Side-chain changes in a nanobody directed at a Streptomyces Lrp/AsnC regulator

The target was a Streptomyces transcriptional regulator of the Lrp/AsnC family, possibly a single domain of it.

Target sequence: MIRGYTAVIEDSRAGMLQAFIEIRLLGATDSDEIEGIAESIPEIEESHSIAGTSDALLKLRVRDVKHLQQVINAVRRTGKVEGTKTFIIMNTWTRATARAGTP

The site combined a helical face (V65, L68, Q69, I72, N73, R76), strand residues (R24, E82 through T86, I88) and adjoining loops (L26, G79 through V81). The binder was a 125-residue nanobody with three binding loops, CDR1 to CDR3, numbered sequentially along the chain.

Starting sequence: QVQLVETGGGLVQTGGSLRLSCKASGRTLLLMEMGWFRQAPGKERDFVAKIFWDDGSTTYADSVKGRFTISRDNASNMVYLLMNNLKPEDTAVYYCAASQDWYRYETSTSTYDYWGQGTQVTVSS

The two are predicted to dock like this:
Amino acid sequence: MIRGYTAVIEDSRAGMLQAFIEIRLLGATDSDEIEGIAESIPEIEESHSIAGTSDALLKLRVRDVKHLQQVINAVRRTGKVEGTKTFIIMNTWTRATARAGTP
Amino acid sequence: QVQLVETGGGLVQTGGSLRLSCKASGRTLLLMEMGWFRQAPGKERDFVAKIFWDDGSTTYADSVKGRFTISRDNASNMVYLLMNNLKPEDTAVYYCAASQDWYRYETSTSTYDYWGQGTQVTVSS
């Protein structure tokens, strides 16, 4: 086994679709509700409160486009949002973090 | 990656009816809503009606409420606009629009990702 590459490739999530959902809460909805939305939907991996015309950006992982649609519908059916905008992630680059003490 | 094609436009007398059709093809699984807009000569493209793909809920511009009906056929990816009691002020190019985004209250052109080429509706006196 050699560092992280093999583990990442063997991750059961390899080949899955990743996306962001940008949400706009209903005007009277408390921003604290964002975490509740995220907790209620297992496919959501991260929630980010954001400044601007929208309130949050949710990062999620799904099997395919049909599964993505189901997650979007679940977010909508919470009754707490007035809009969603979806971004399918085509590629990701991440800056590697060096191990402590390793060049 | 979504193509929209409108049909059903034409010339009709005041008080008449037309049904517009819009077929969506391509990567349609992500569509959340579809709608109709219209543009009269020298004017901006104005909202007419929209329908939410999941539950079929609809929204209409005030100027067409009670006269126009938007509907959909999920199996064929078709959206229809039944226009009754047509008036000369309904004369416009009608555009089908579709979006991967969903907005409960917004009806602006900026929220729609895909557009058809338009079909002319002319209502004569």

All structures and outcomes were computed, and none was measured experimentally. Each round applied several changes to the parent, meaning the best design up to that point.

Round 1. The binder received D54E in CDR2 and W102Q, Y105K and E106D in CDR3. D54 had formed salt bridges with target R76 and R77, and E106 with R24, while Y105 had grazed L26 and E82. W102 had rested against target R76, V81, E82 and G83, its backbone hydrogen-bonded to that of T84. This form was predicted to grip the target less tightly. No reliable binding geometry emerged, possibly because glutamine cannot replace the broad surface of tryptophan.

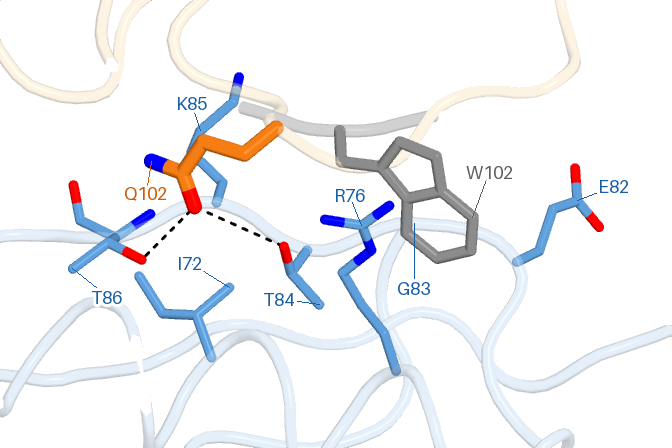
W102Q near target R76, E82 and T84, with the old side chain gray, the new one orange and target residues blue. Each close-up shows one of several predicted models, with close polar atoms joined by dashes; only those that persist from model to model count as bonds in the text.

Round 2. D54W was paired with W102Q, replacing the binder's acid beside target N73, R76 and R77 and its ring against V81 through G83. With these changes, affinity was expected to decrease. The variant could not be placed with confidence; a tryptophan at 54 apparently did not make up for what was removed.

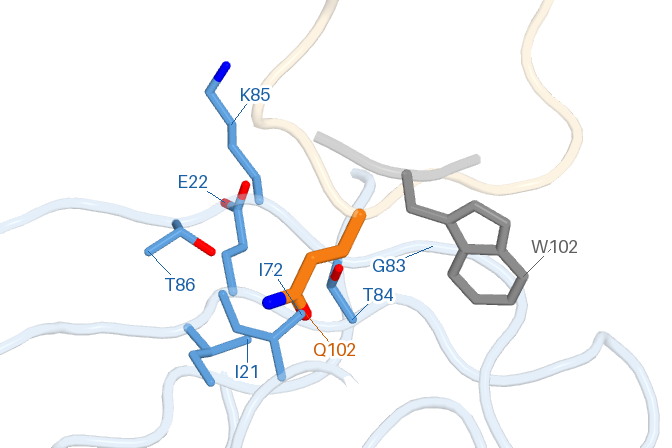
W102Q laid onto the parent's pose, near target I72, G83 and T84.

Round 3. The changes were L31V, D101Y, Y103W and R104W. Binder L31 had brushed target Q69, D101 had formed a salt bridge with K85, Y103 had lain against R24 and G83, and R104 had hydrogen-bonded to the backbones of V81 and E82. The predicted grip loosened. The binding mode was uncertain, though the lost charge pair or crowding by three bulkier CDR3 residues could have contributed.

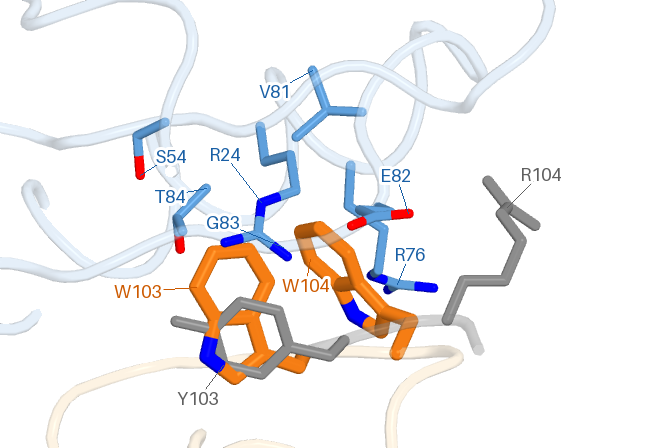
Y103W and R104W near target R24, V81, E82 and G83.

Round 4. R104P and E106P placed prolines where the binder had paired with the backbone of target E82 and formed a salt bridge with R24. Computed affinity stood below that of the parent, with no dependable pose. Proline lacks an amide hydrogen and restricts the backbone, so it may have kept CDR3 from lining up with the target strand.

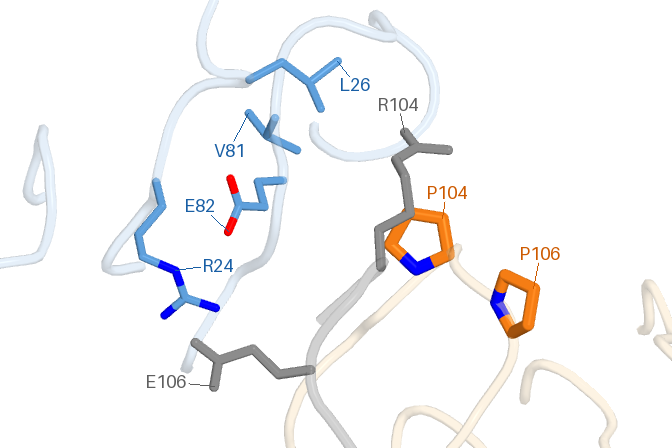
R104P and E106P near target R24, L26, V81 and E82.

Round 5. L31I and F52L altered the binder's glancing contact with target Q69 and its aromatic contact with R76. When the pair was modeled, the complex was destabilized. No clear arrangement was found. Leucine may have been a poorer partner for arginine, whose flat, charged end associates well with aromatic rings.

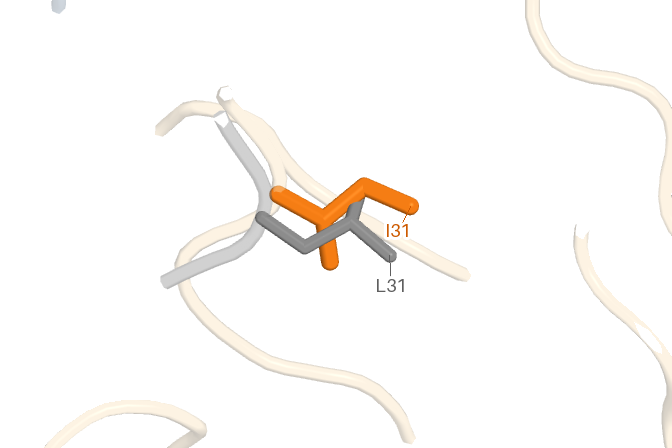
L31I, with no target residue close enough to be drawn.

Round 6. D54Q neutralized the binder's acid facing target R76 and R77, and W102Q removed the ring lying between R76 and the strand. Against the parent, the variant likely lost on binding, and its position was unresolved. Three different residues at 54 had now fared poorly alongside W102Q, which cast suspicion on the shared change without isolating it.

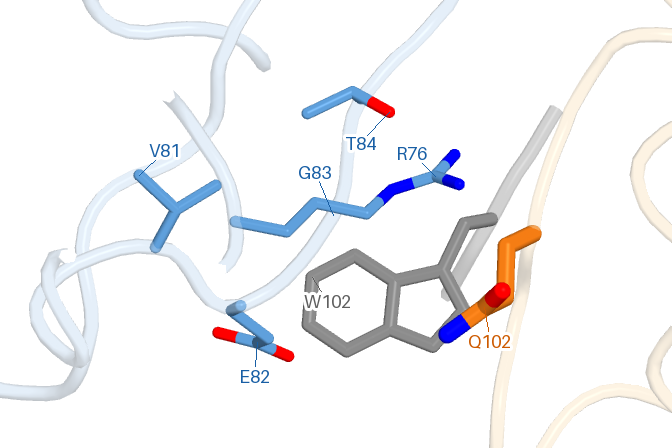
W102Q near target R76 and V81 through T84.

Round 7. L29I reshaped the binder's contact with target V65, and E106G deleted the side chain paired with R24. This form was predicted to hold the target less tightly. Without a trustworthy pose the cause remained open, although glycine may have made CDR3 too flexible.

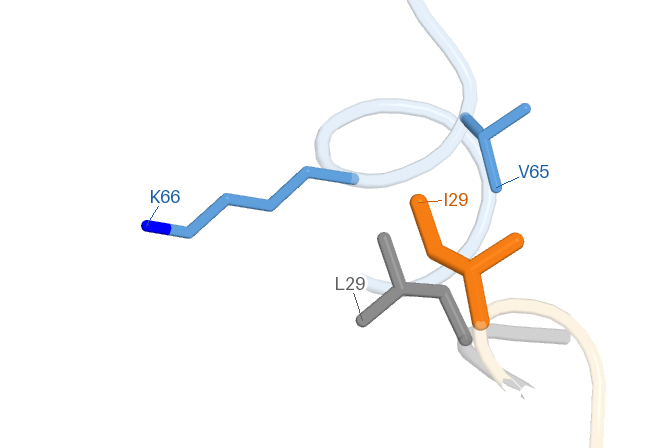
L29I laid onto the parent's pose, near target V65 and K66.

Round 8. The binder received R104T and Y105W. R104 had lain along target E82 and bonded to the V81 backbone, whereas Y105 had only skimmed L26 and E82. With this pair, affinity was expected to fall. New contacts could not be assigned, but short, branched threonine plausibly lacked the reach of arginine.

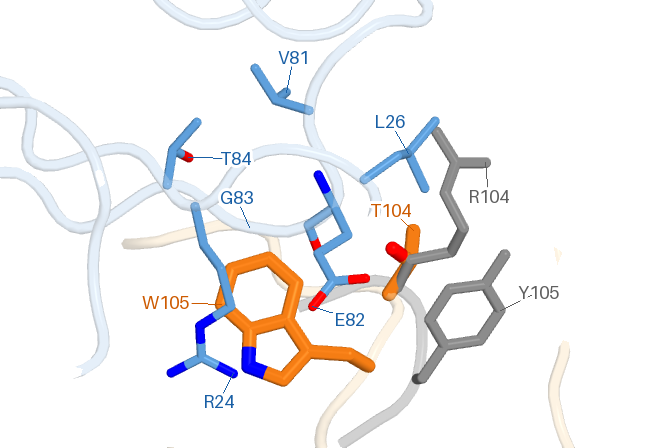
R104T and Y105W laid onto the parent's pose, near target L26, V81 and E82.

Round 9. M32Q in CDR1 was combined with D113S in CDR3. Binder M32 had leaned on target I72, and D113 had made no lasting contact. The predicted grip tightened greatly, and this variant became the parent. Q32 hydrogen-bonded to target Q69, while S113 made no regular contact. Glutamine can both donate and accept hydrogen bonds and probably suited this polar part of the helix, although an indirect effect of D113S was not excluded.

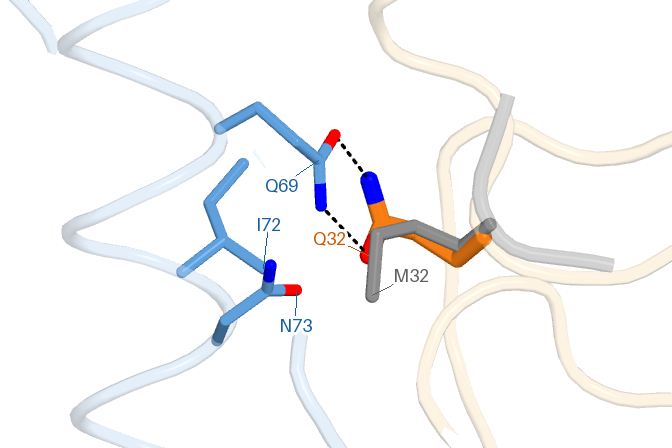
M32Q near target Q69, I72 and N73.

Round 10. D54E lengthened the binder's acid at target R76 and R77, and Y103I replaced the ring against R24 and G83. Predicted affinity stood far below that of the parent. No convincing pose was obtained. Isoleucine may have covered the flat surface at G83 poorly, or the longer acid may have misaligned the salt bridges.

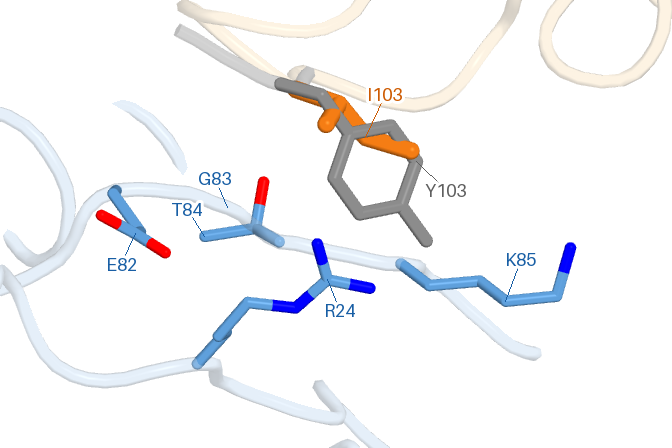
Y103I laid onto the parent's pose, near target R24, G83 and K85.

Round 11. The changes were L30I and W102F. Binder L30 had sat among target V65, L68 and I88, and W102 against R76 and V81 through G83. In the model, the complex was strongly destabilized and had no well-defined geometry. Both changes preserved hydrophobic character, suggesting that size or shape mattered at one or both positions.

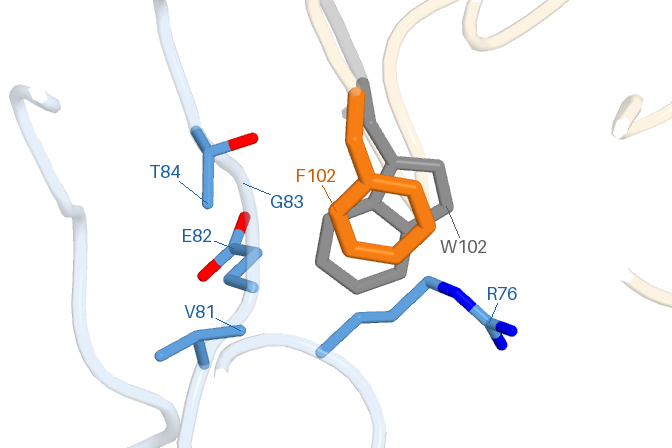
W102F near target R76 and V81 through T84.

Round 12. L30Y, F52N, W102F and R104K were made together. Binder L30 had occupied the hydrophobic patch around target L68, W102 and R104 had both touched E82, and F52 had no persistent contact in this parent. Against the parent, the variant likely lost heavily on binding. Its placement was uncertain; the smaller ring at 102 was again a suspect, as was the change at 30.

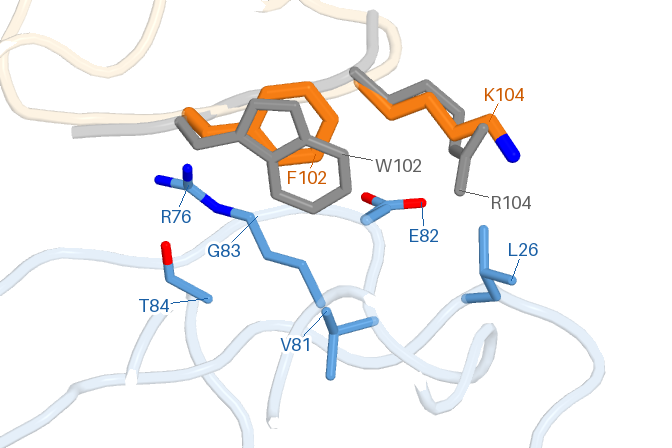
W102F and R104K near target L26, R76, V81 and E82.

Round 13. The binder received E33I, D54H, Y103W and E106A. E33 had lacked a stable partner, D54 had engaged target N73, R76 and R77, Y103 had covered R24 and G83, and E106 had paired with R24. This form was predicted to grip more tightly, and all four changes were carried forward. H54 lay against target Q69 and hydrogen-bonded to it, and W103 reached K85 as well as R24 and G83. I33 and A106 had no consistent partners. Binder L30 also lost contact with target V65 and L68, and Y105 with E82. The wider ring and the second bond to Q69 may have outweighed these losses, and the salt bridges from 54 and 106 appeared dispensable in this combination.

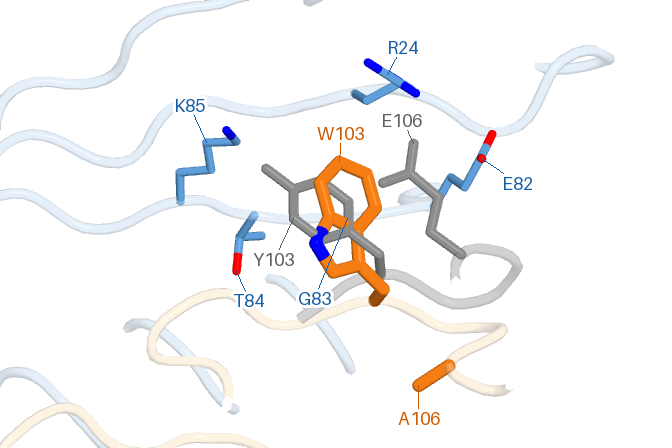
Y103W and E106A near target R24, G83 and K85.

Round 14. The changes were L30V, Q32N, W102F and R104E. Binder L30 had touched target T86 and I88, Q32 had bonded to Q69, and W102 and R104 had paired with the backbones of T84 and E82. With these changes, affinity was expected to drop sharply. The binder adopted a different pose, in which F102 lay among target V65, L68, Q69, I72, T86 and I88. N32 hydrogen-bonded to the target's T86 backbone and E104 to N73, while V30 had no lasting contact. Repulsion between E104 and target E82, together with three smaller side chains, may have disfavored the earlier arrangement.

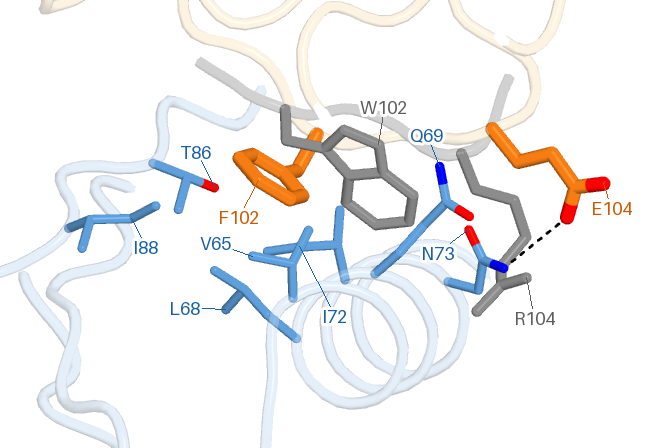
W102F and R104E near target L68, I72 and N73, with the parent laid onto the variant's pose.

Round 15. W102V and W103R removed the binder's adjacent rings, which had spanned target R76, V81 through G83, R24 and K85. The computed grip loosened markedly, leaving no credible pose. Valine probably covered too little surface, and arginine would have brought positive charge close to target R24 and K85.

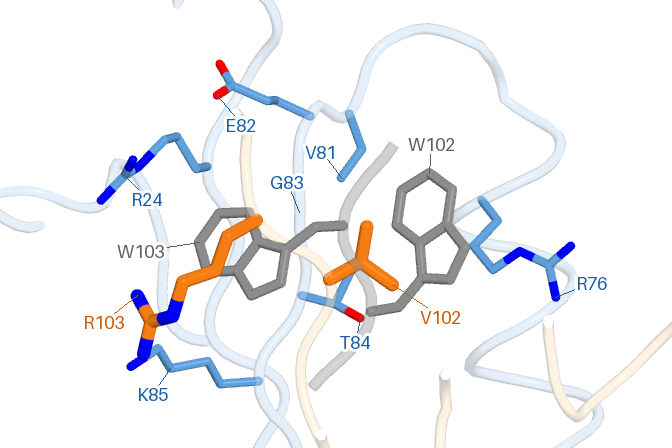
W102V and W103R laid onto the parent's pose, near target R24, R76, G83 and K85.

Round 16. Q32P replaced the binder's amide bonded to target Q69, and W103Y restored tyrosine where tryptophan had met R24, G83 and K85. Modeled affinity stood far below that of the parent, and the contacts were indeterminate. Because earlier parents had accommodated Y103, proline was the likelier cause: it could not make the side-chain bond and may have distorted CDR1.

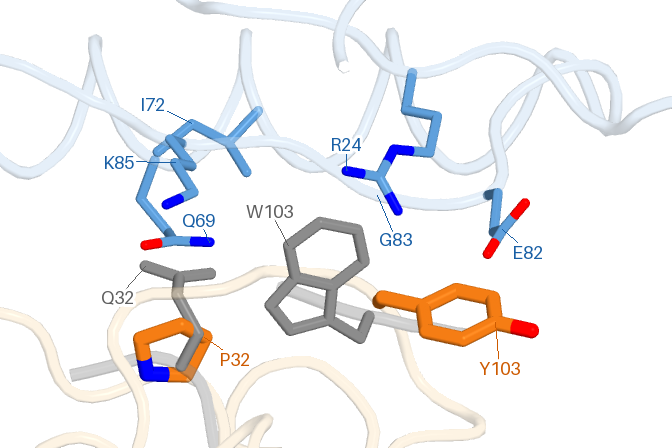
Q32P and W103Y laid onto the parent's pose, near target Q69, R24 and K85.

Round 17. L29Y was combined with Q100L. Binder L29 had touched target V65, and Q100 had made no sustained contact. When these changes were modeled, the complex was stabilized, and both were kept. Y29 retained target V65 and reached I88, suggesting that its ring covered more of the hydrophobic patch. L100 gained no regular partner, so the contacts did not explain any part it played.

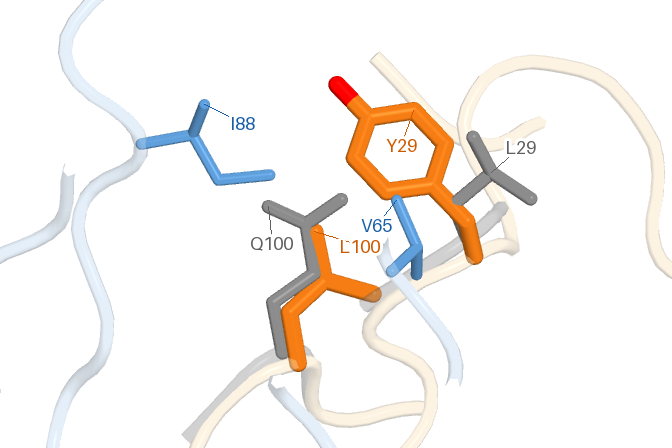
L29Y and Q100L, shown with target V65 and I88.

The round 17 design was the best overall, carrying L29Y, M32Q, E33I, D54H, Q100L, Y103W, E106A and D113S. Its predicted binding was far better than that of the starting design, although confidence in the interface was only moderate.

Final sequence: QVQLVETGGGLVQTGGSLRLSCKASGRTYLLQIMGWFRQAPGKERDFVAKIFWHDGSTTYADSVKGRFTISRDNASNMVYLLMNNLKPEDTAVYYCAASLDWWRYATSTSTYSYWGQGTQVTVSS

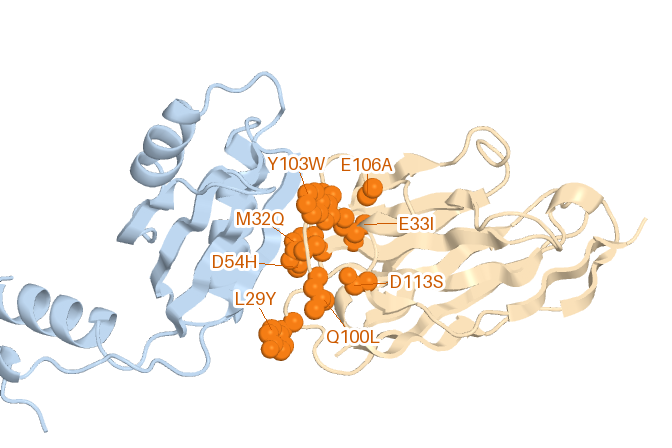
The final complex, with the target pale blue, the binder pale orange and side chains that differ from the start as orange spheres.

The predictions favored a binder whose CDR3 ran along the target strand, pairing with the backbones of E82 and T84. That segment carried an acid at 101 for target K85, tryptophans at 102 and 103 for the surface around G83 and its flanking basic residues, and arginine at 104 for L26, V81 and E82. Elsewhere, they favored hydrogen-bonding side chains at binder 32 and 54 (glutamine and histidine) facing target Q69, with tyrosine at 29 and leucine at 30 covering V65, T86 and I88.

The predictions disfavored variants with a smaller residue at binder 102, a nonaromatic one at 103, a replacement for L30 or R104, or proline in the contacting loops. Because no change was tested alone, these preferences were inferred from combinations.